Engineer: What surface does this binder cover on NrdI, the class Ib ribonucleoside-diphosphate reductase assembly flavoprotein from Leptotrichiaceae?

Target: MKSKIRIYYDSLTGNVERFIRKLKGKDELEFVKISSKTVLEKEGHLVTFTTGFGNIPKTTLEFLKNNDNYLKIKTVCSSGNMNWGSNFAKAGSLIQNQFNIKYIYRFELSGTLNDVEEYLNRIKIFESEGVKIDEVDLFK

Starting binder, 72 residues: MSEDEKIKELIKKQIEGLLTIAVKNRKDPNIVEGSEIAIDAIDNYAVERFGRKWVKEQQKYFSNLIEELMKQ

Analyst: Mostly loops. The target offers a hydrophobic patch around L12, F53 and W84, beside a polar stretch including T13, N15, N81 and N83. Binder helix 2 lies across both, flanked by helices 1 and 3. Every structure and binding change here is computed, not measured.

Engineer: Does the binder variant with L19->K and N44->A retain, exceed or fall short of the start's binding?

Analyst: It is predicted to fall far short. Originally, L19 in helix 1 rests on the target's W84, and N44 in helix 2 hydrogen-bonds to its N15. Losing either could matter, but the variant has no reliable pose to inspect.

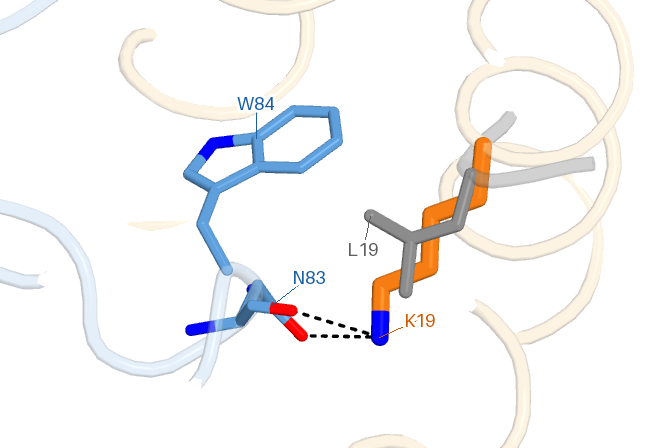
L19->K near target N83 and W84, with the old side chain gray, the new one orange and target residues blue. Throughout, dashed lines are the polar contacts of just the one model drawn; only those that persist from model to model count as bonds in the text.

Engineer: Is it correct that D40->L with R52->M outperforms the running best, still the start?

Analyst: No, it is predicted to underperform. D40 hydrogen-bonds to the target's T13, N15 and N81, and R52 in helix 3 to its G111 backbone. Neither hydrophobic replacement can do that, a plausible cause, though the new pose is uncertain.

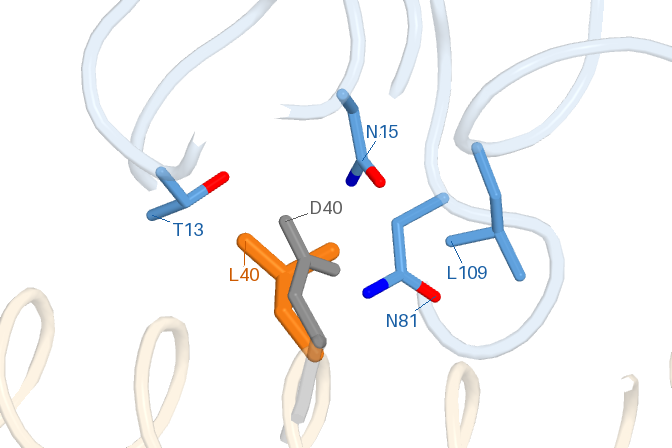
D40->L with target T13, N15, N81 and L109.

Engineer: Is the effect of K56->R on affinity positive, negative or null?

Analyst: Null, as modelled. K56 in helix 3 has no lasting contact, while arginine forms a salt bridge with the target's E108. Competition from water may cancel the benefit.

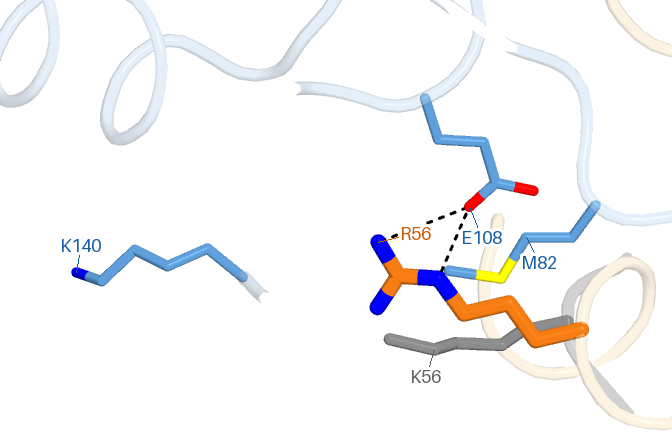
K56->R with target M82, E108 and K140.

Engineer: Do E36->G and R52->K improve binding?

Analyst: No, predicted binding worsens. E36 in helix 2 fits against the target's T51, G52 and W84, whereas glycine only grazes W84. Lysine keeps arginine's contacts but sits near the target's likewise positive K22. D40 also loses its bond to N15. The vacated space is a likely cost, though the swaps aren't separated.

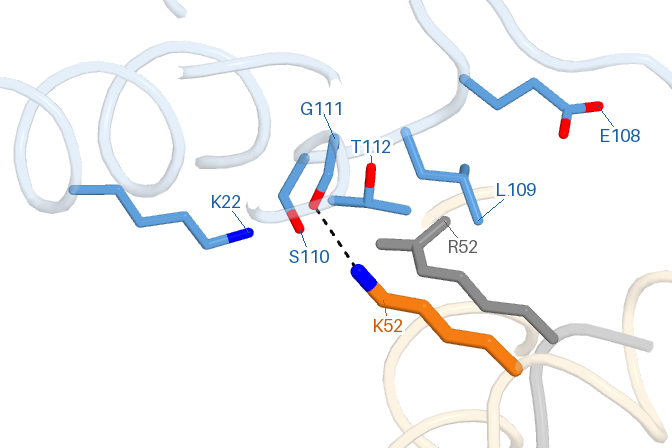
R52->K with target K22, G111 and T112.

Engineer: How do E33->W and K56->E compare with the running best?

Analyst: They are expected to fall short. E33 in helix 2 leans on the target's L12, while tryptophan finds no steady partner. E56 brings negative charge near the target's E108, so repulsion may add to the lost packing.

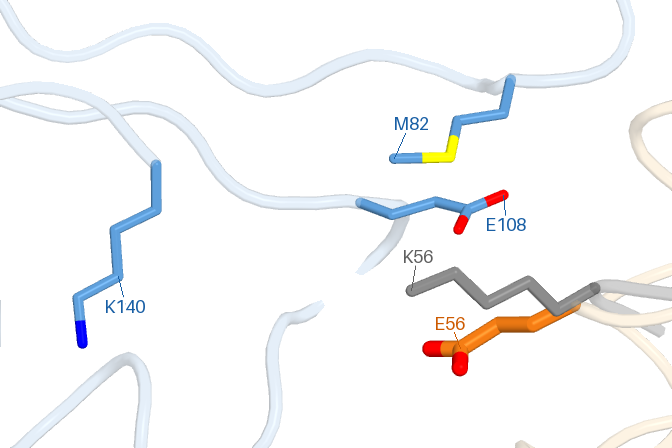
K56->E with target M82, E108 and K140.

Engineer: Does Q59->K outperform the running best?

Analyst: No, the prediction is on par. Q59 in helix 3 touches the target's M82. Lysine keeps that, adding hydrogen bonds to N81 and N83 and a salt bridge with E108. Extra polar contacts may only repay the cost of shedding water.

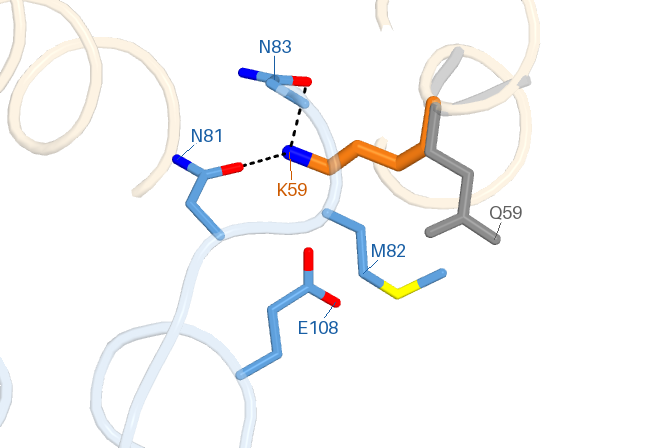
Q59->K with target N81, M82, N83 and E108.

Engineer: What is the effect of E36->M with Q59->S?

Analyst: Positive in the prediction, making this the running best. Methionine gives up glutamate's hydrogen bond to the target's G52 backbone but reaches L12 and F49, keeping T51 and W84. Serine still touches M82. An uncharged chain probably suits that hydrophobic recess, though either swap could contribute.

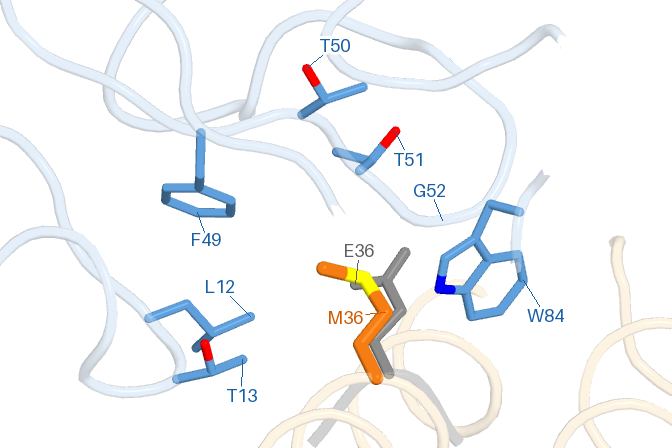
E36->M with target L12, F49, T51 and W84.

Engineer: Do D43->S and I66->L improve on that?

Analyst: Yes, predicted binding improves, and both carry forward. In helix 2, serine keeps aspartate's hydrogen bonds to the target's N81 and N83 and its contact with L109. In helix 3, leucine meets W84 as isoleucine does. Binder K56 gains M82, while M36 loses W84. Making the same bonds without burying a charge may help.

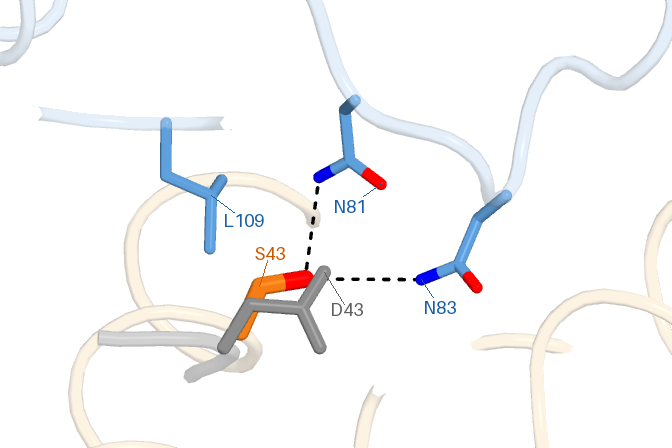
D43->S with target N81, N83 and L109.

Engineer: Does F62->W retain, exceed or fall short of the running best?

Analyst: It falls short in the prediction. Both rings, on helix 3, lie against the target's N83. Binder M36 regains W84 and I39 reaches N83, but K56 loses M82. The larger ring may push this helix out of position.

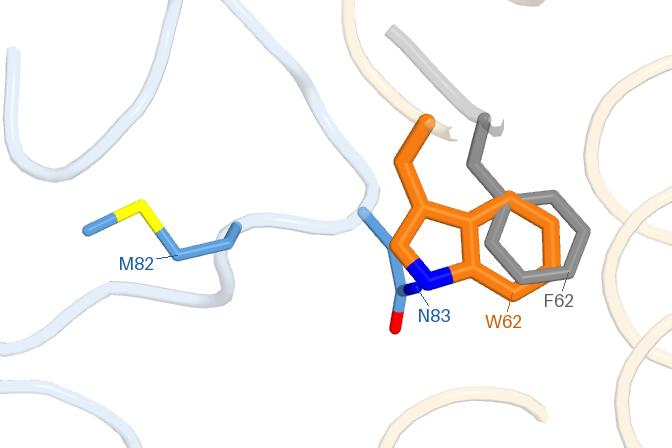
F62->W with target M82 and N83.

Engineer: Would M36->V with S43->F outperform the running best?

Analyst: No, it is predicted to underperform badly, with no trustworthy pose. Valine lacks methionine's reach toward the target's F49, and phenylalanine puts bulk where serine hydrogen-bonds to N81 and N83. Either could disrupt the fit.

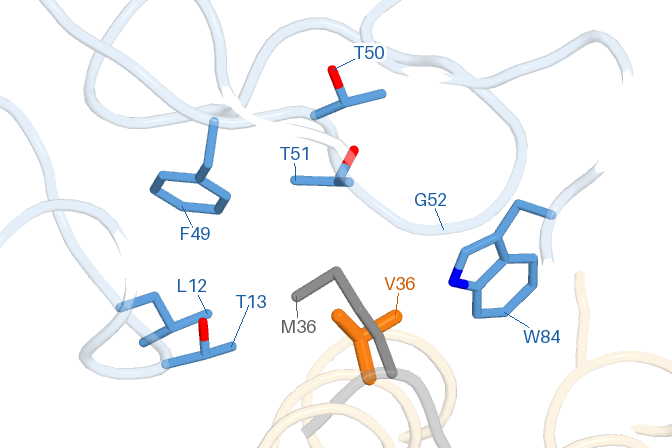
M36->V with target L12, F49, T51 and W84.

Engineer: Is F62->G positive, negative or null?

Analyst: Strongly positive, as computed, and it becomes the running best. Glycine hardly meets the target's N83, where the ring rested. However, binder S59 now touches N83, S63 forms a backbone-to-backbone hydrogen bond with it, and K56 pairs with E108, although S43 loses its bond to N83. Removing the ring apparently lets helix 3 settle closer, outweighing glycine's usual cost in a helix.

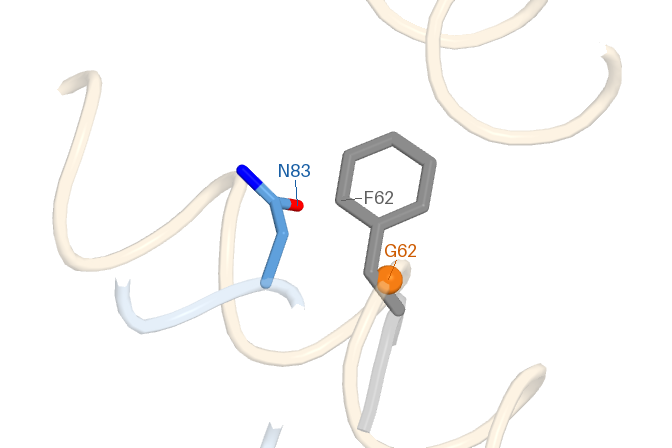
F62->G with target N83.

Engineer: Do I37->S and S59->R improve binding?

Analyst: No, predicted binding is far worse. I37 in helix 2 covers the target's L12 and T13, which serine only brushes. Arginine keeps M82 but loses N83. Binder M36 loses F49, and R52 and K56 lose their links to E108. Lost packing and new crowding could both contribute.

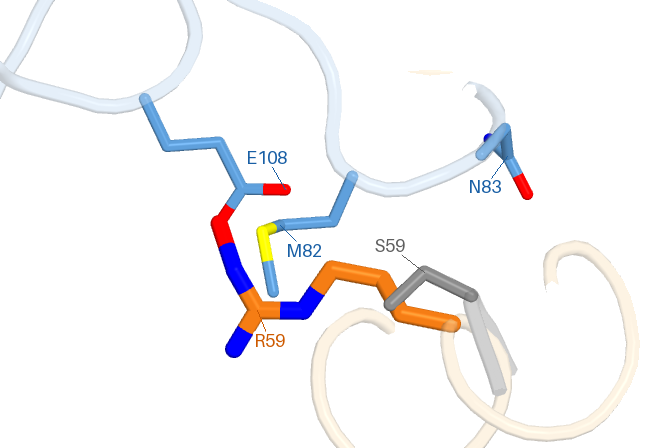
S59->R with target M82, N83 and E108.

Engineer: Where do R26->L and Q58->E stand against the running best?

Analyst: Short of it, by prediction. At position 26, in a binder loop, both side chains rest on the target's F53. Q58 in helix 3 hydrogen-bonds to N83, which glutamate scarcely reaches. That lost bond may matter, as may arginine's attraction to an aromatic ring.

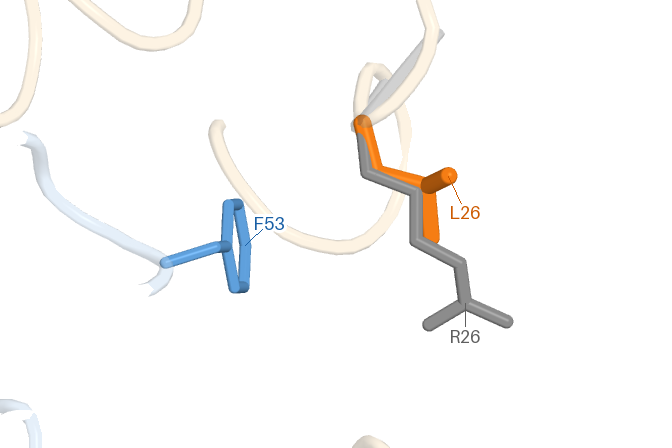
R26->L with target F53.

Engineer: Is it correct that E33->L with M36->Q outperforms the running best?

Analyst: No, predicted performance is on par, so neither is kept. Leucine keeps the target's L12. Glutamine trades methionine's contacts with L12 and F49 for hydrogen bonds to the T50 and G52 backbone. Binder L66 and M70 gain F53 as A22 loses it. The recess seems to accept a neutral polar chain too.

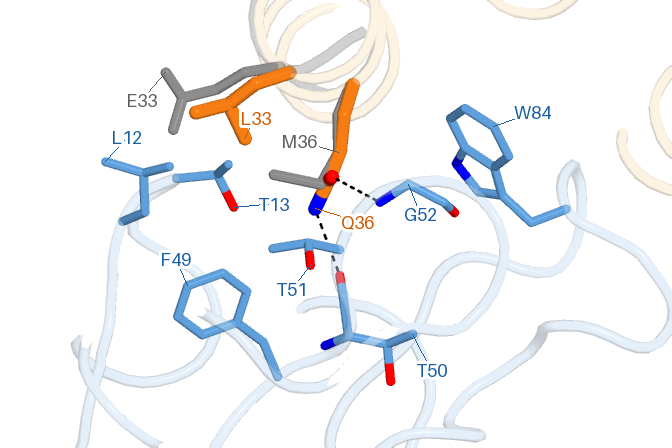
M36->Q and E33->L with target L12, F49, T50 and G52.

Engineer: What effect does L66->I have?

Analyst: A negative one, as modelled. Both touch the target's W84, but restoring isoleucine loses binder K56's salt bridge with E108. Its branching near the backbone may shift helix 3. This suggests leucine contributed to the earlier gain, though the background has changed.

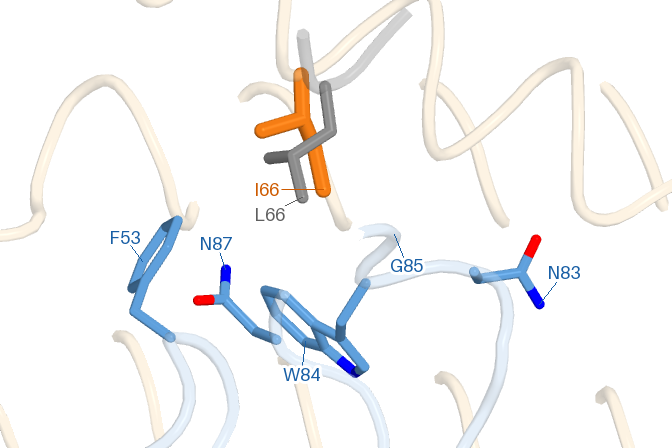
L66->I with target F53, N83 and W84.

Engineer: Do E33->L and S59->N improve binding?

Analyst: No, they weaken predicted binding. Leucine touches the target's L12 and now T51. Asparagine hydrogen-bonds to N83 and E108, but binder R52 and K56 lose E108, and M36 loses F49, just as in the S59->R variant. That hints that a larger residue at 59 disturbs the closer fit, though neither variant isolates it.

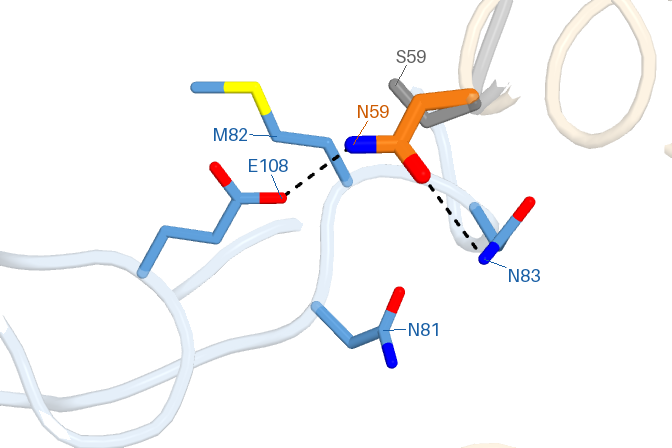
S59->N with target N81, M82, N83 and E108.

Engineer: How do S43->Q and G62->F compare with the running best?

Analyst: They are predicted to fall far short. Glutamine keeps the bond to the target's N81 and adds N83, but loses L109. The restored ring rests on N83, while binder I15, S59 and S63 lose their hold on it. This largely reverses F62->G, so the ring probably explains much of the drop.

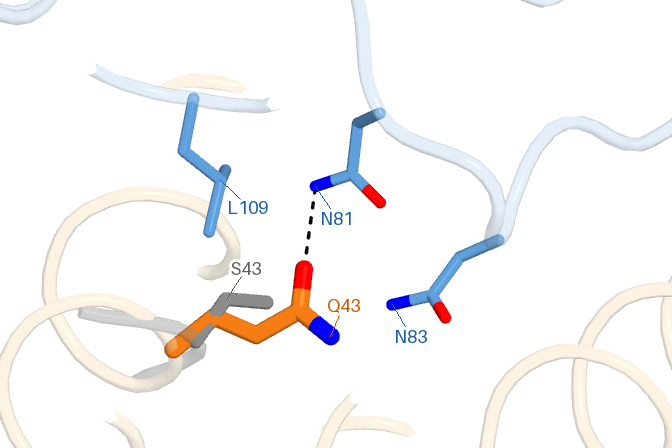
S43->Q with target N81, N83 and L109.

Engineer: Does L19->V outperform the running best?

Analyst: No, it is expected to underperform. Leucine reaches the target's W84, while the shorter valine has no steady contact. Gains elsewhere, including binder I39 on N83 and L66 on F53, apparently don't compensate.

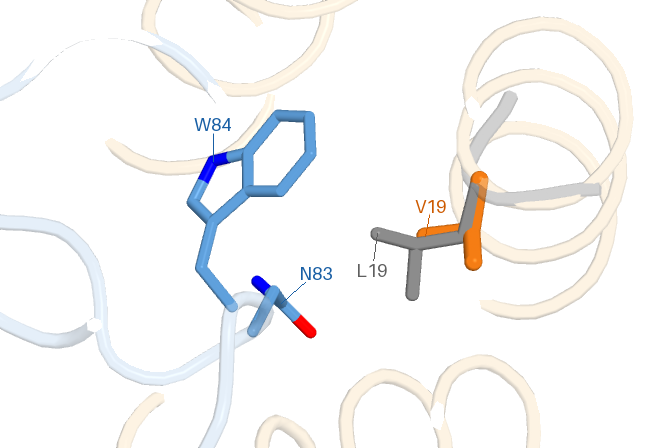
L19->V with target N83 and W84.

Engineer: Which design is best overall?

Analyst: The one carrying E36->M, D43->S, Q59->S, F62->G and I66->L. Its predicted binding is far better than the start's, and its modelled interface is confident.

Final binder: MSEDEKIKELIKKQIEGLLTIAVKNRKDPNIVEGSMIAIDAISNYAVERFGRKWVKEQSKYGSNLLEELMKQ

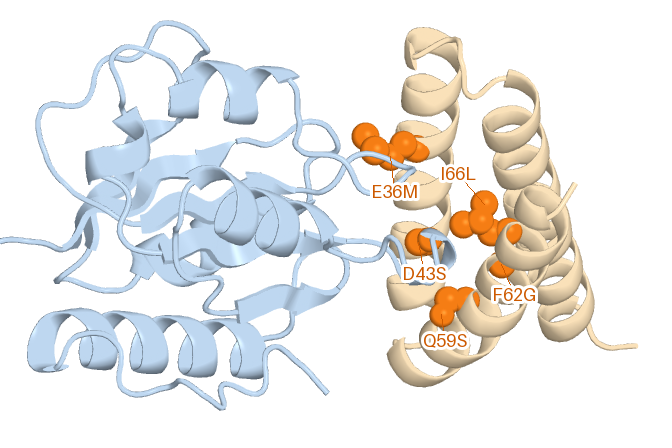
The final complex, with the target pale blue, the binder pale orange and side chains changed from the start as orange spheres.

Engineer: So what does this target want from a binder?

Analyst: The predictions favor hydrophobic cover on its patch: binder leucines at 19 and 66 against W84, A22, V23 and V32 around F53, and I37 over L12 and T13. Position 36 suits a long, uncharged chain such as methionine or perhaps glutamine.

They favor keeping hydrogen-bonding groups at binder D40, S43, N44, R52 and Q58, though that evidence comes from paired swaps. The clearest preference is for room near the target's N83: glycine at 62, probably with small serines at 43 and 59, so the binder's backbone can approach.

They disfavor rings at 62, valine at 19, isoleucine at 66 and possibly negative charge facing the target's E108. An added salt bridge alone brings no predicted gain, so close fit appears to matter more than extra polar contacts.